The starting design is a 70-residue minibinder against a putative homocitrate synthase protein from Nitrososphaerota. The target sequence used here may be a single domain of that protein.

Target: MSIVYVLVACDVGLEKSVIDKLKSVDLVKDIIGVMGSYDILVKLESENSDDLKNIITSKIRKIPDIKTTLTLTVIESQE

Starting design: SEEARAVRAFIPTAMNVLRQLARMPGVTPREARILLRQMTRHFQRKNGISDRVAERAFDFTWRQFLRENQ

Structure prediction before any mutation:
Amino acid sequence: MSIVYVLVACDVGLEKSVIDKLKSVDLVKDIIGVMGSYDILVKLESENSDDLKNIITSKIRKIPDIKTTLTLTVIESQE
Amino acid sequence: SEEARAVRAFIPTAMNVLRQLARMPGVTPREARILLRQMTRHFQRKNGISDRVAERAFDFTWRQFLRENQ
Repeated sequence: MSIVYVLVACDVGLEKSVIDKLKSVDLVKDIIGVMGSYDILVKLESENSDDLKNIITSKIRKIPDIKTTLTLTVIESQE
Repeated sequence: SEEARAVRAFIPTAMNVLRQLARMPGVTPREARILLRQMTRHFQRKNGISDRVAERAFDFTWRQFLRENQ
């Protein structure tokens, strides 16, 4: 099982629009608001880490009104 | 100094992310620590922070998080 977190910074005032679009993205398990330099924290989970990379590049990064993202990879054993 | 200013901005951001992670089902302290390490590395690269300052920022943030969760 591979887990990735993506921190997302949005254009001012567009956080809800971005959150709504993130809800439709496959493999997204949770979406939480944060503060400071980023606005949204997204959890993605899959048994195939290549699927996570593809979802981030092909779906998440193509959402309009995102200023920047930071991908944080959890490469952990299940034990 | 510029490093001190950067650290003052980083710590509240990192603490807020950690607090929200602690509210998520299934997030372990080990996962939270790994994520903090990666955030700290990103912050260090972006701001040109020395290894020593980055490690202090990481340790301070992690210890504060543990105190809040005891």

The binder lays two helices across the target's strands and neighbouring loops. On helix 1, N16 hydrogen-bonds to the backbone of target M35, V17 meets target L7, Q20 lies against target I32 and V34, and L21 covers target Y5 and L41. M24, in the connecting loop, reaches target Y5, D30 and I32. On helix 2, L35, Q38, M39 and H42 line the target stretch from L70 to V74.

Nothing here is measured in a lab: the structures are predictions, and each effect is judged by how a model rates the interface.

## Trial 1: M39L

M39L scores below the starting design, which remains the current lead. The methionine on helix 2 sits against target L7 and L72, whereas the leucine variant cannot be placed reliably. Both residues are hydrophobic, so the site may need methionine's longer, unbranched shape.

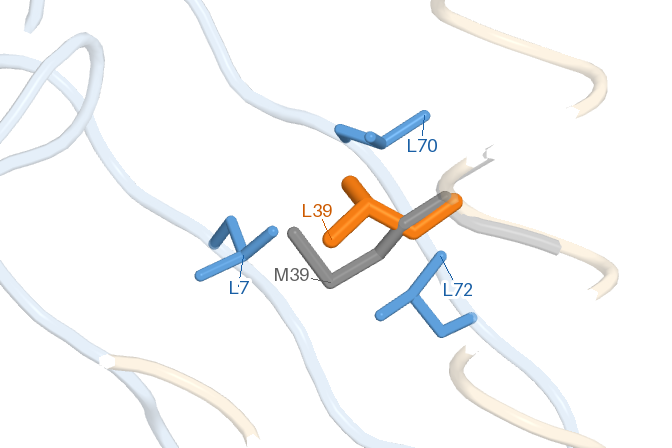
M39L beside target L7, L70 and L72, with the old side chain in gray, the new one in orange and target residues in blue. Throughout, dashed lines are the polar contacts of just the one model drawn; the discussion ignores those that don't recur across predictions.

## Trial 2: I34M

With I34M, computed binding goes up. Isoleucine at this helix 2 position only grazes target T73 and E76, while methionine settles against V74 and I75 in the target loop. Its extra reach probably lets it cover these hydrophobic side chains. The variant becomes the current lead.

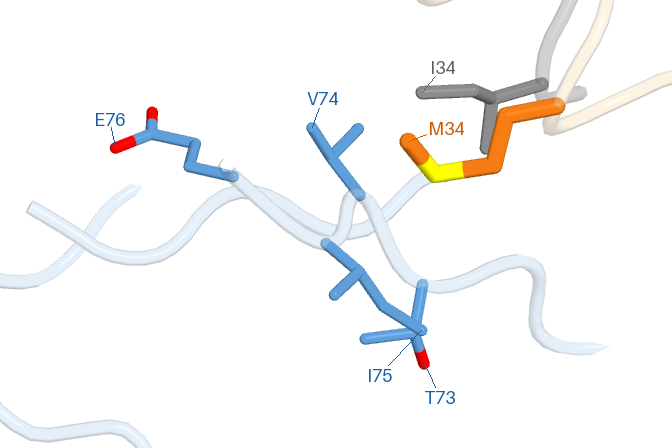
I34M with target T73, V74, I75 and E76.

## Trial 3: T13I

T13I is predicted to be severely damaging and is dropped. On helix 1, T13 touches target S37 and hydrogen-bonds to its backbone. Isoleucine removes the hydroxyl and adds bulk beside that loop, but with no dependable model of the complex, this trial cannot separate the two effects.

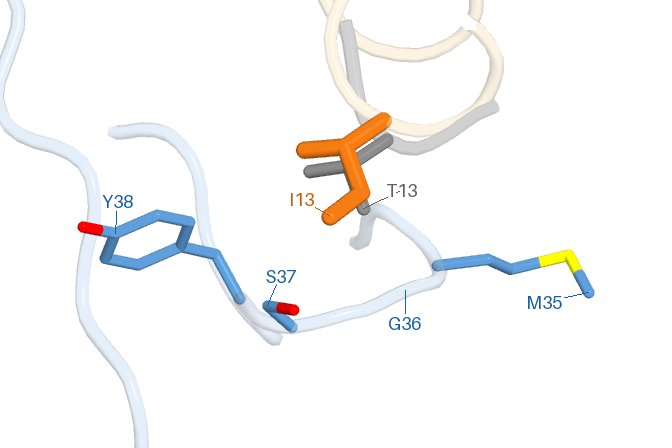
T13I next to the target loop from M35 to Y38.

## Trial 4: H42W

Computed binding goes down sharply with H42W, so histidine stays. H42, on helix 2, rests on target L70, and the tryptophan variant finds no convincing placement. Although tryptophan often pairs well with leucine, its double ring may be too large here.

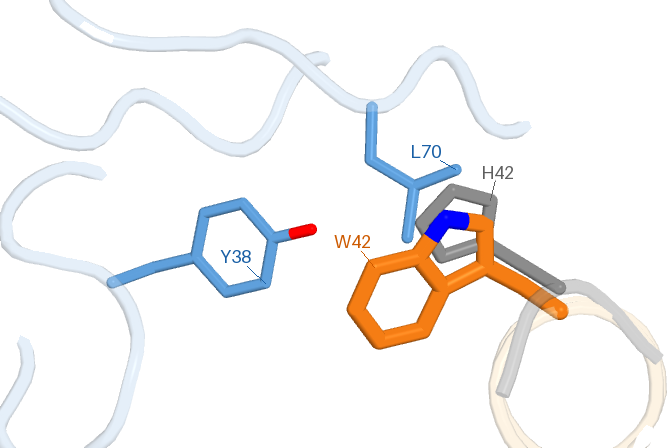
H42W near target Y38 and L70.

## Trial 5: Q20M

Q20M scores below the current lead and is set aside. Glutamine contacts both target I32 and V34, while methionine keeps only V34. A more hydrophobic side chain of similar length apparently fits less well against this patch, even though the patch is nonpolar.

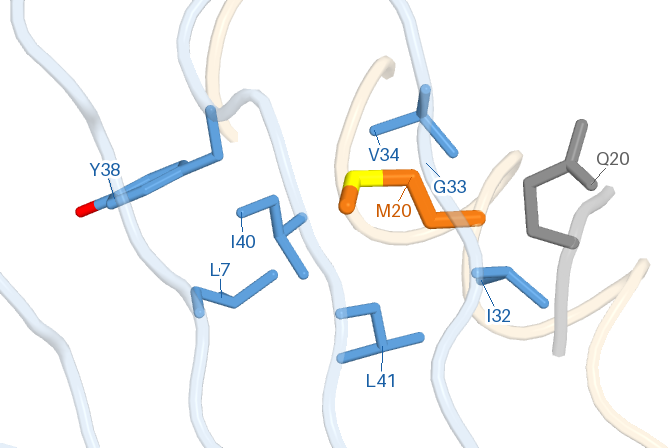
Q20M among target residues including I32, G33, V34 and L41.

## Trial 6: H42Y

H42Y scores far below the current lead and is not kept. Histidine's contact with target L70 gives way to a complex of uncertain geometry. Since tryptophan behaves the same way, the position seems to suit histidine's smaller ring or its particular polarity.

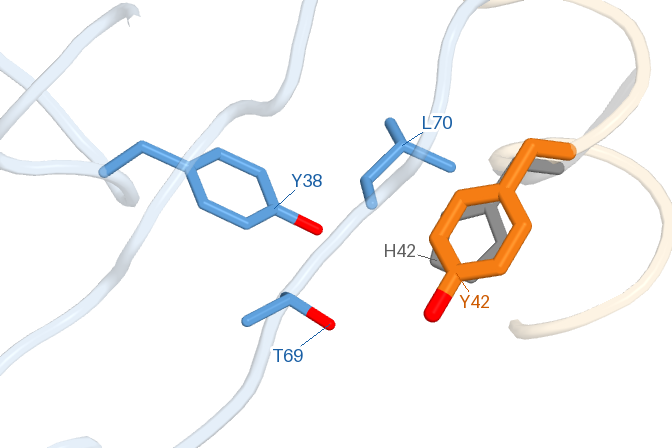
H42Y near target Y38, T69 and L70.

## Trial 7: E31I

E31I is predicted to be advantageous. The glutamate on helix 2 leans on target V74 but brings its negative charge close to target E76. Isoleucine keeps the V74 contact without the charge. Relief of repulsion and a better hydrophobic match could both contribute. The current lead now carries E31I/I34M.

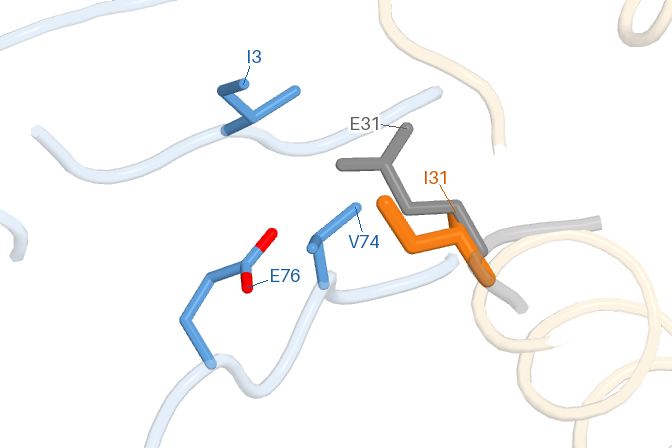
E31I with target I3, V74 and E76.

## Trial 8: Q38Y

Q38Y sends computed binding steeply down and is discarded. Q38 lies against target L72 and hydrogen-bonds to the backbone of target T73. The tyrosine variant has no trustworthy docked arrangement, plausibly because a rigid ring cannot put a polar group where the glutamine amide sits.

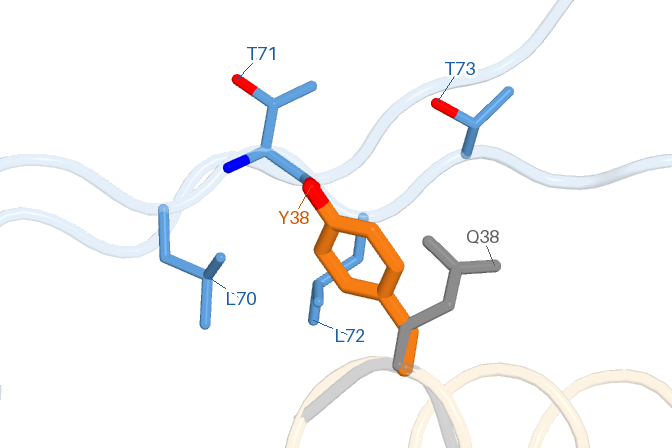
Q38Y laid onto the earlier design's pose, with target L70, T71, L72 and T73.

## Trial 9: Q38V

Q38V is predicted to be highly damaging, and glutamine is retained. Valine has no side-chain group that could bond to the backbone of target T73, and the binder's position is again unresolved. The loss with both a larger and a smaller residue suggests that glutamine's reach and hydrogen bond matter.

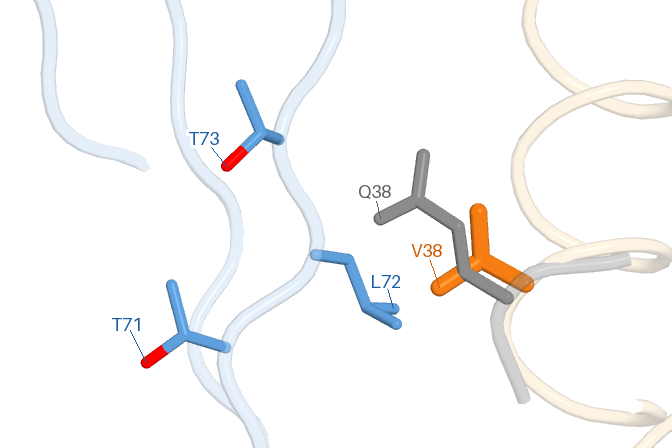
Q38V against target T71, L72 and T73.

## Trial 10: V17A

With V17A, computed binding goes down by a wide margin, so valine stays. V17 sits on target L7, which alanine hardly reaches. Elsewhere, binder T13 loses its bond to the S37 backbone, Q20 leaves target I32 and M39 leaves target L7. New contacts from binder M24 to target L41 and from binder V27 to target Y5 do not compensate. Valine probably helps seat the helices as well as covering L7.

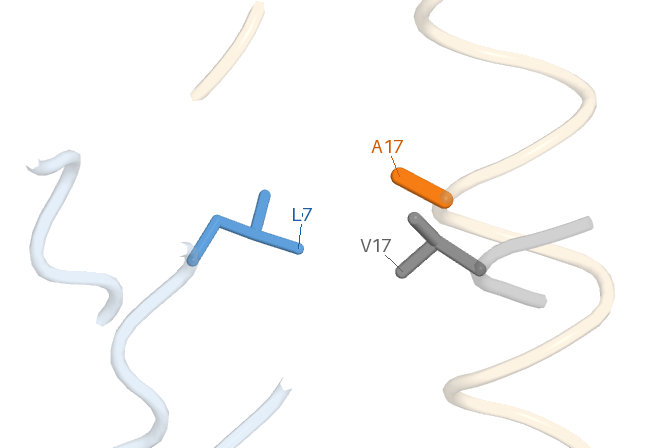
V17A opposite target L7.

## Trial 11: Q20W

The Q20W variant scores below the current lead and goes no further. Tryptophan touches target I32 and V34 just as glutamine does, so the contacts alone do not explain the drop. Crowding by the large ring is one possibility.

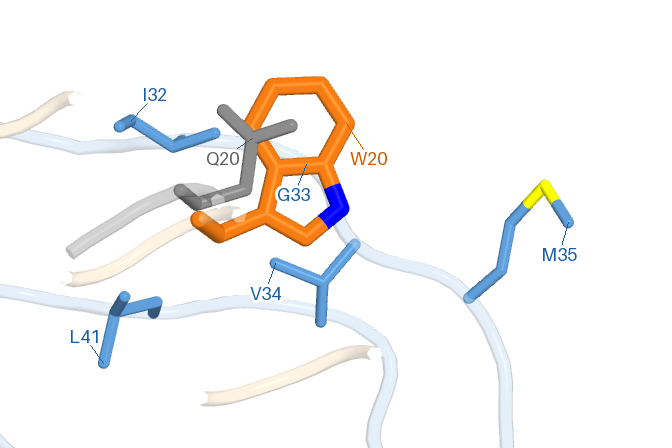
Q20W with target I32, G33, V34, M35 and L41.

## Trial 12: L21E

L21E is predicted to be very damaging and is left out. Leucine nestles against target Y5 and L41, while the glutamate variant yields no credible complex. The likely cost is burying a charge on a largely hydrophobic surface, away from the water that stabilizes it.

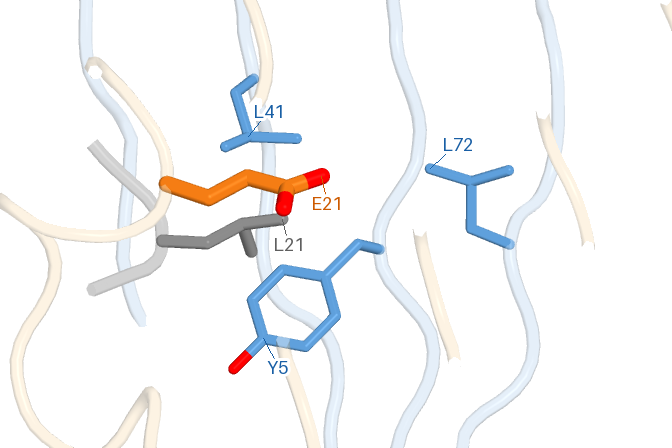
L21E facing target Y5, L41 and L72.

## Trial 13: T13H

T13H scores far below the current lead, which keeps its threonine. Histidine trades the hydrogen bond to the target S37 backbone for one to the M35 backbone and touches target G36, S37 and Y38. Binder M24 also gains target L41. These contacts do not account for the loss, although the isoleucine result also points to limited room at position 13.

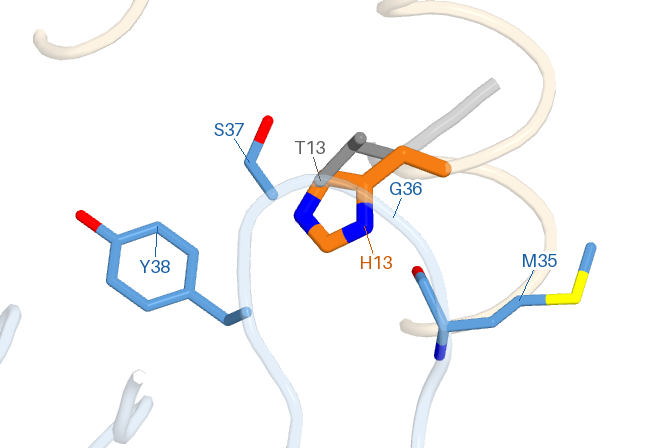
T13H alongside target M35, G36, S37 and Y38.

## Trial 14: Q20A

Computed binding goes up with Q20A. Alanine keeps the contact with target I32 and gives up V34. Meanwhile, binder M24 gains target L41, and binder T13 loses its bond to the S37 backbone. Given that methionine and tryptophan both do worse than glutamine, a small residue may let helix 1 settle more comfortably on the strands. The current lead becomes Q20A/E31I/I34M.

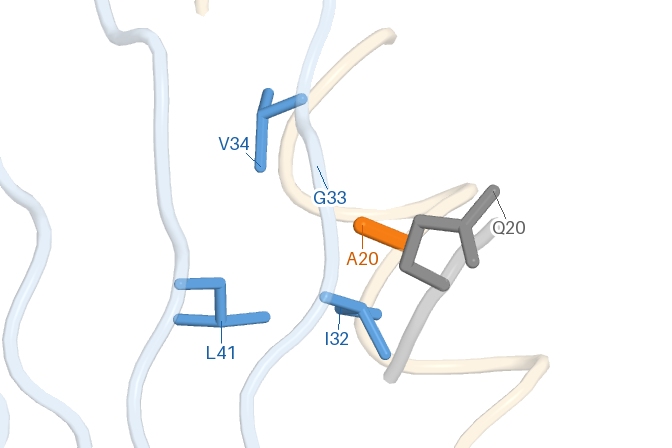
Q20A with target I32, G33, V34 and L41.

## Trial 15: M34L

M34L is predicted to be damaging, so methionine is carried forward. It spans target V74 and I75, whereas leucine merely brushes I75. Both leucine and the original isoleucine are shorter and branched, which supports the idea that reach matters here.

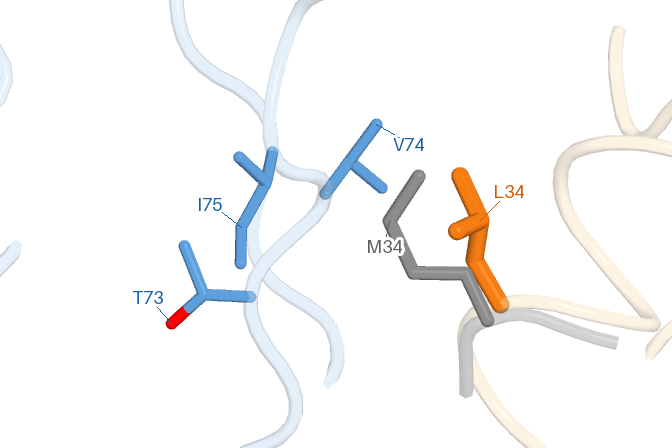
M34L beside target T73, V74 and I75.

## Trial 16: R23K

R23K leaves computed binding essentially unchanged, and the current lead stands. Arginine on helix 1 hydrogen-bonds to the backbone of target G33, while lysine lies against target I32 instead. Either the new contact offsets the lost bond or neither contributes much.

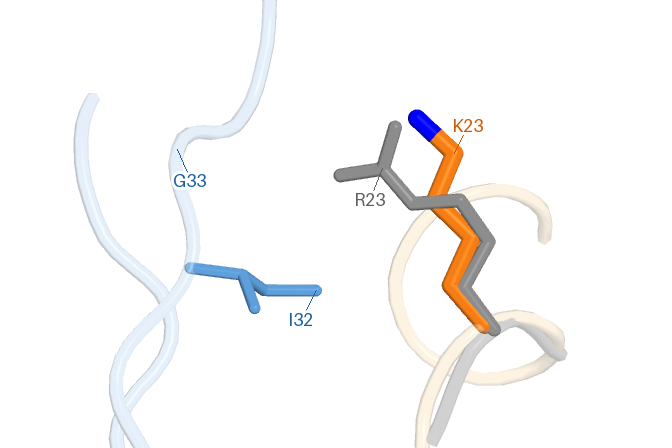
R23K near target I32 and G33.

## Trial 17: E2R

E2R scores about level with the current lead and is not adopted. Neither residue makes a lasting target contact from the beginning of helix 1, which probably explains why even a charge reversal has so little effect.

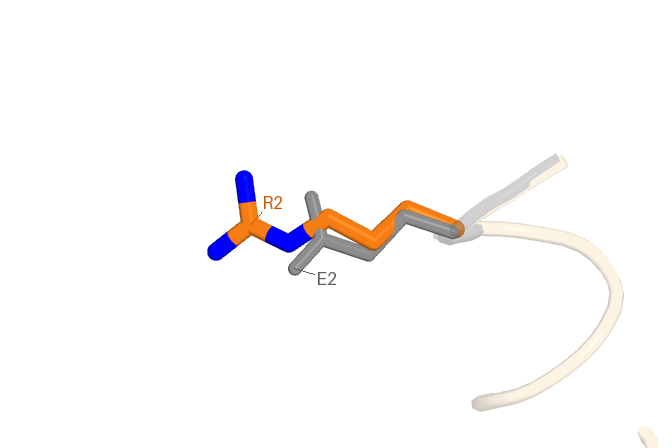
E2R, with no target residue close enough to be drawn.

## Trial 18: T13V

T13V is predicted to be tolerated, with no clear gain, so threonine remains. In the current lead, T13 hydrogen-bonds to target S37 and touches S37 and Y38. Valine touches both without the bond, and binder M39 slips off target L7. Valine is close to threonine in size, unlike isoleucine and histidine, so compactness seems more important than the hydroxyl.

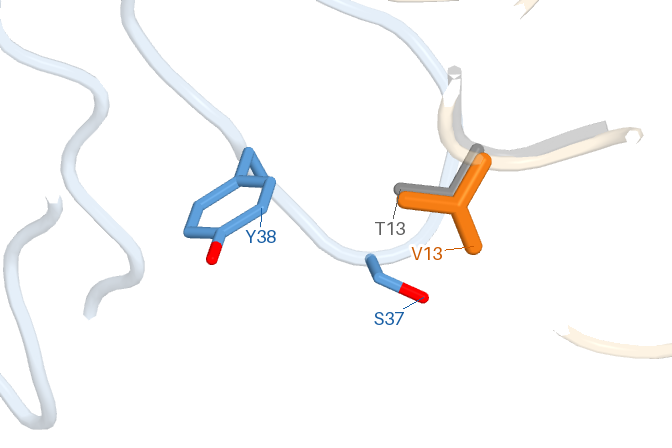
T13V against target S37 and Y38.

## Trial 19: R23S

Computed binding holds roughly steady with R23S, and arginine is kept. Serine gives up the bond to the target G33 backbone and only skims target I32, while binder M24 loses target K43. Together with the lysine result, this suggests that the arginine's hydrogen bond is dispensable.

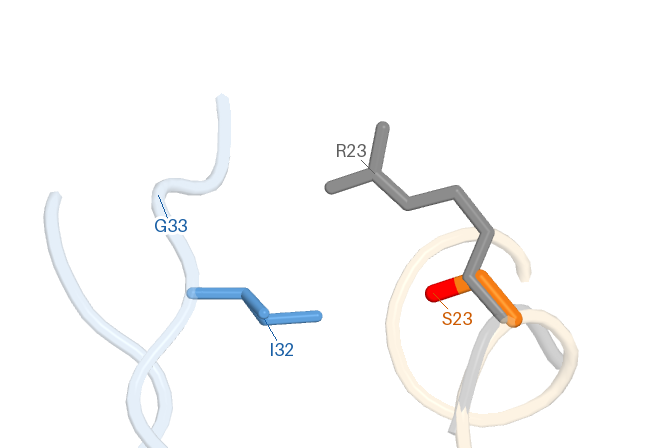
R23S near target I32 and G33.

## The final design

The best design of the series is Q20A/E31I/I34M. It scores far above the starting design, and its interface is predicted with confidence.

Final sequence: SEEARAVRAFIPTAMNVLRALARMPGVTPRIARMLLRQMTRHFQRKNGISDRVAERAFDFTWRQFLRENQ

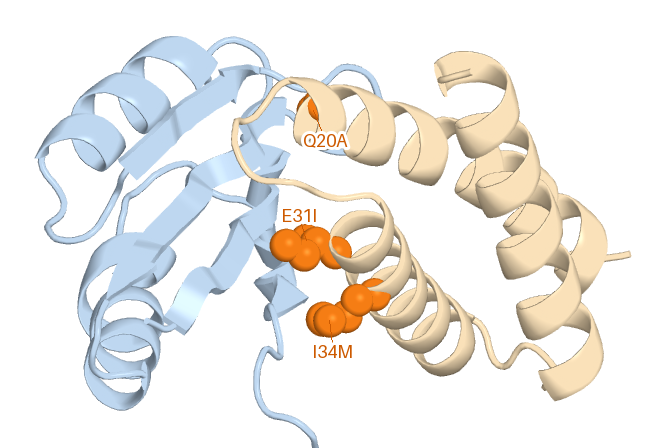
The whole final complex, with the target in pale blue, the binder in pale orange and the side chains that differ from the start as orange spheres.

## What this target wants from a binder

The predictions favor a closely fitted hydrophobic centre over the target's strands, with binder V17 on L7, binder L21 on Y5 and L41, and binder M39 on L7 and L72. Beside it, they favor glutamine at 38 to bond with the target T73 backbone and histidine at 42 against target L70. Binder N16, M24, V27 and L35 also make contacts, and R30 forms a salt bridge with target E76, but no mutation tests their importance.

Along the target loop from V74 to E76, computed binding is best with an uncharged, hydrophobic isoleucine at binder position 31 and a long, flexible methionine at 34. Helix 1 does best with small residues in two places: alanine at 20, and threonine or valine at 13. Positions 2 and 23 accept the replacements tried.

The changes to avoid, according to the predictions, are extra bulk at 13, long or large side chains at 20, bigger rings at 42, trimming V17, replacing Q38, and leucine in place of methionine at 34 or 39. Negative charge is also disfavored at 21 in the hydrophobic centre and at 31 beside target E76.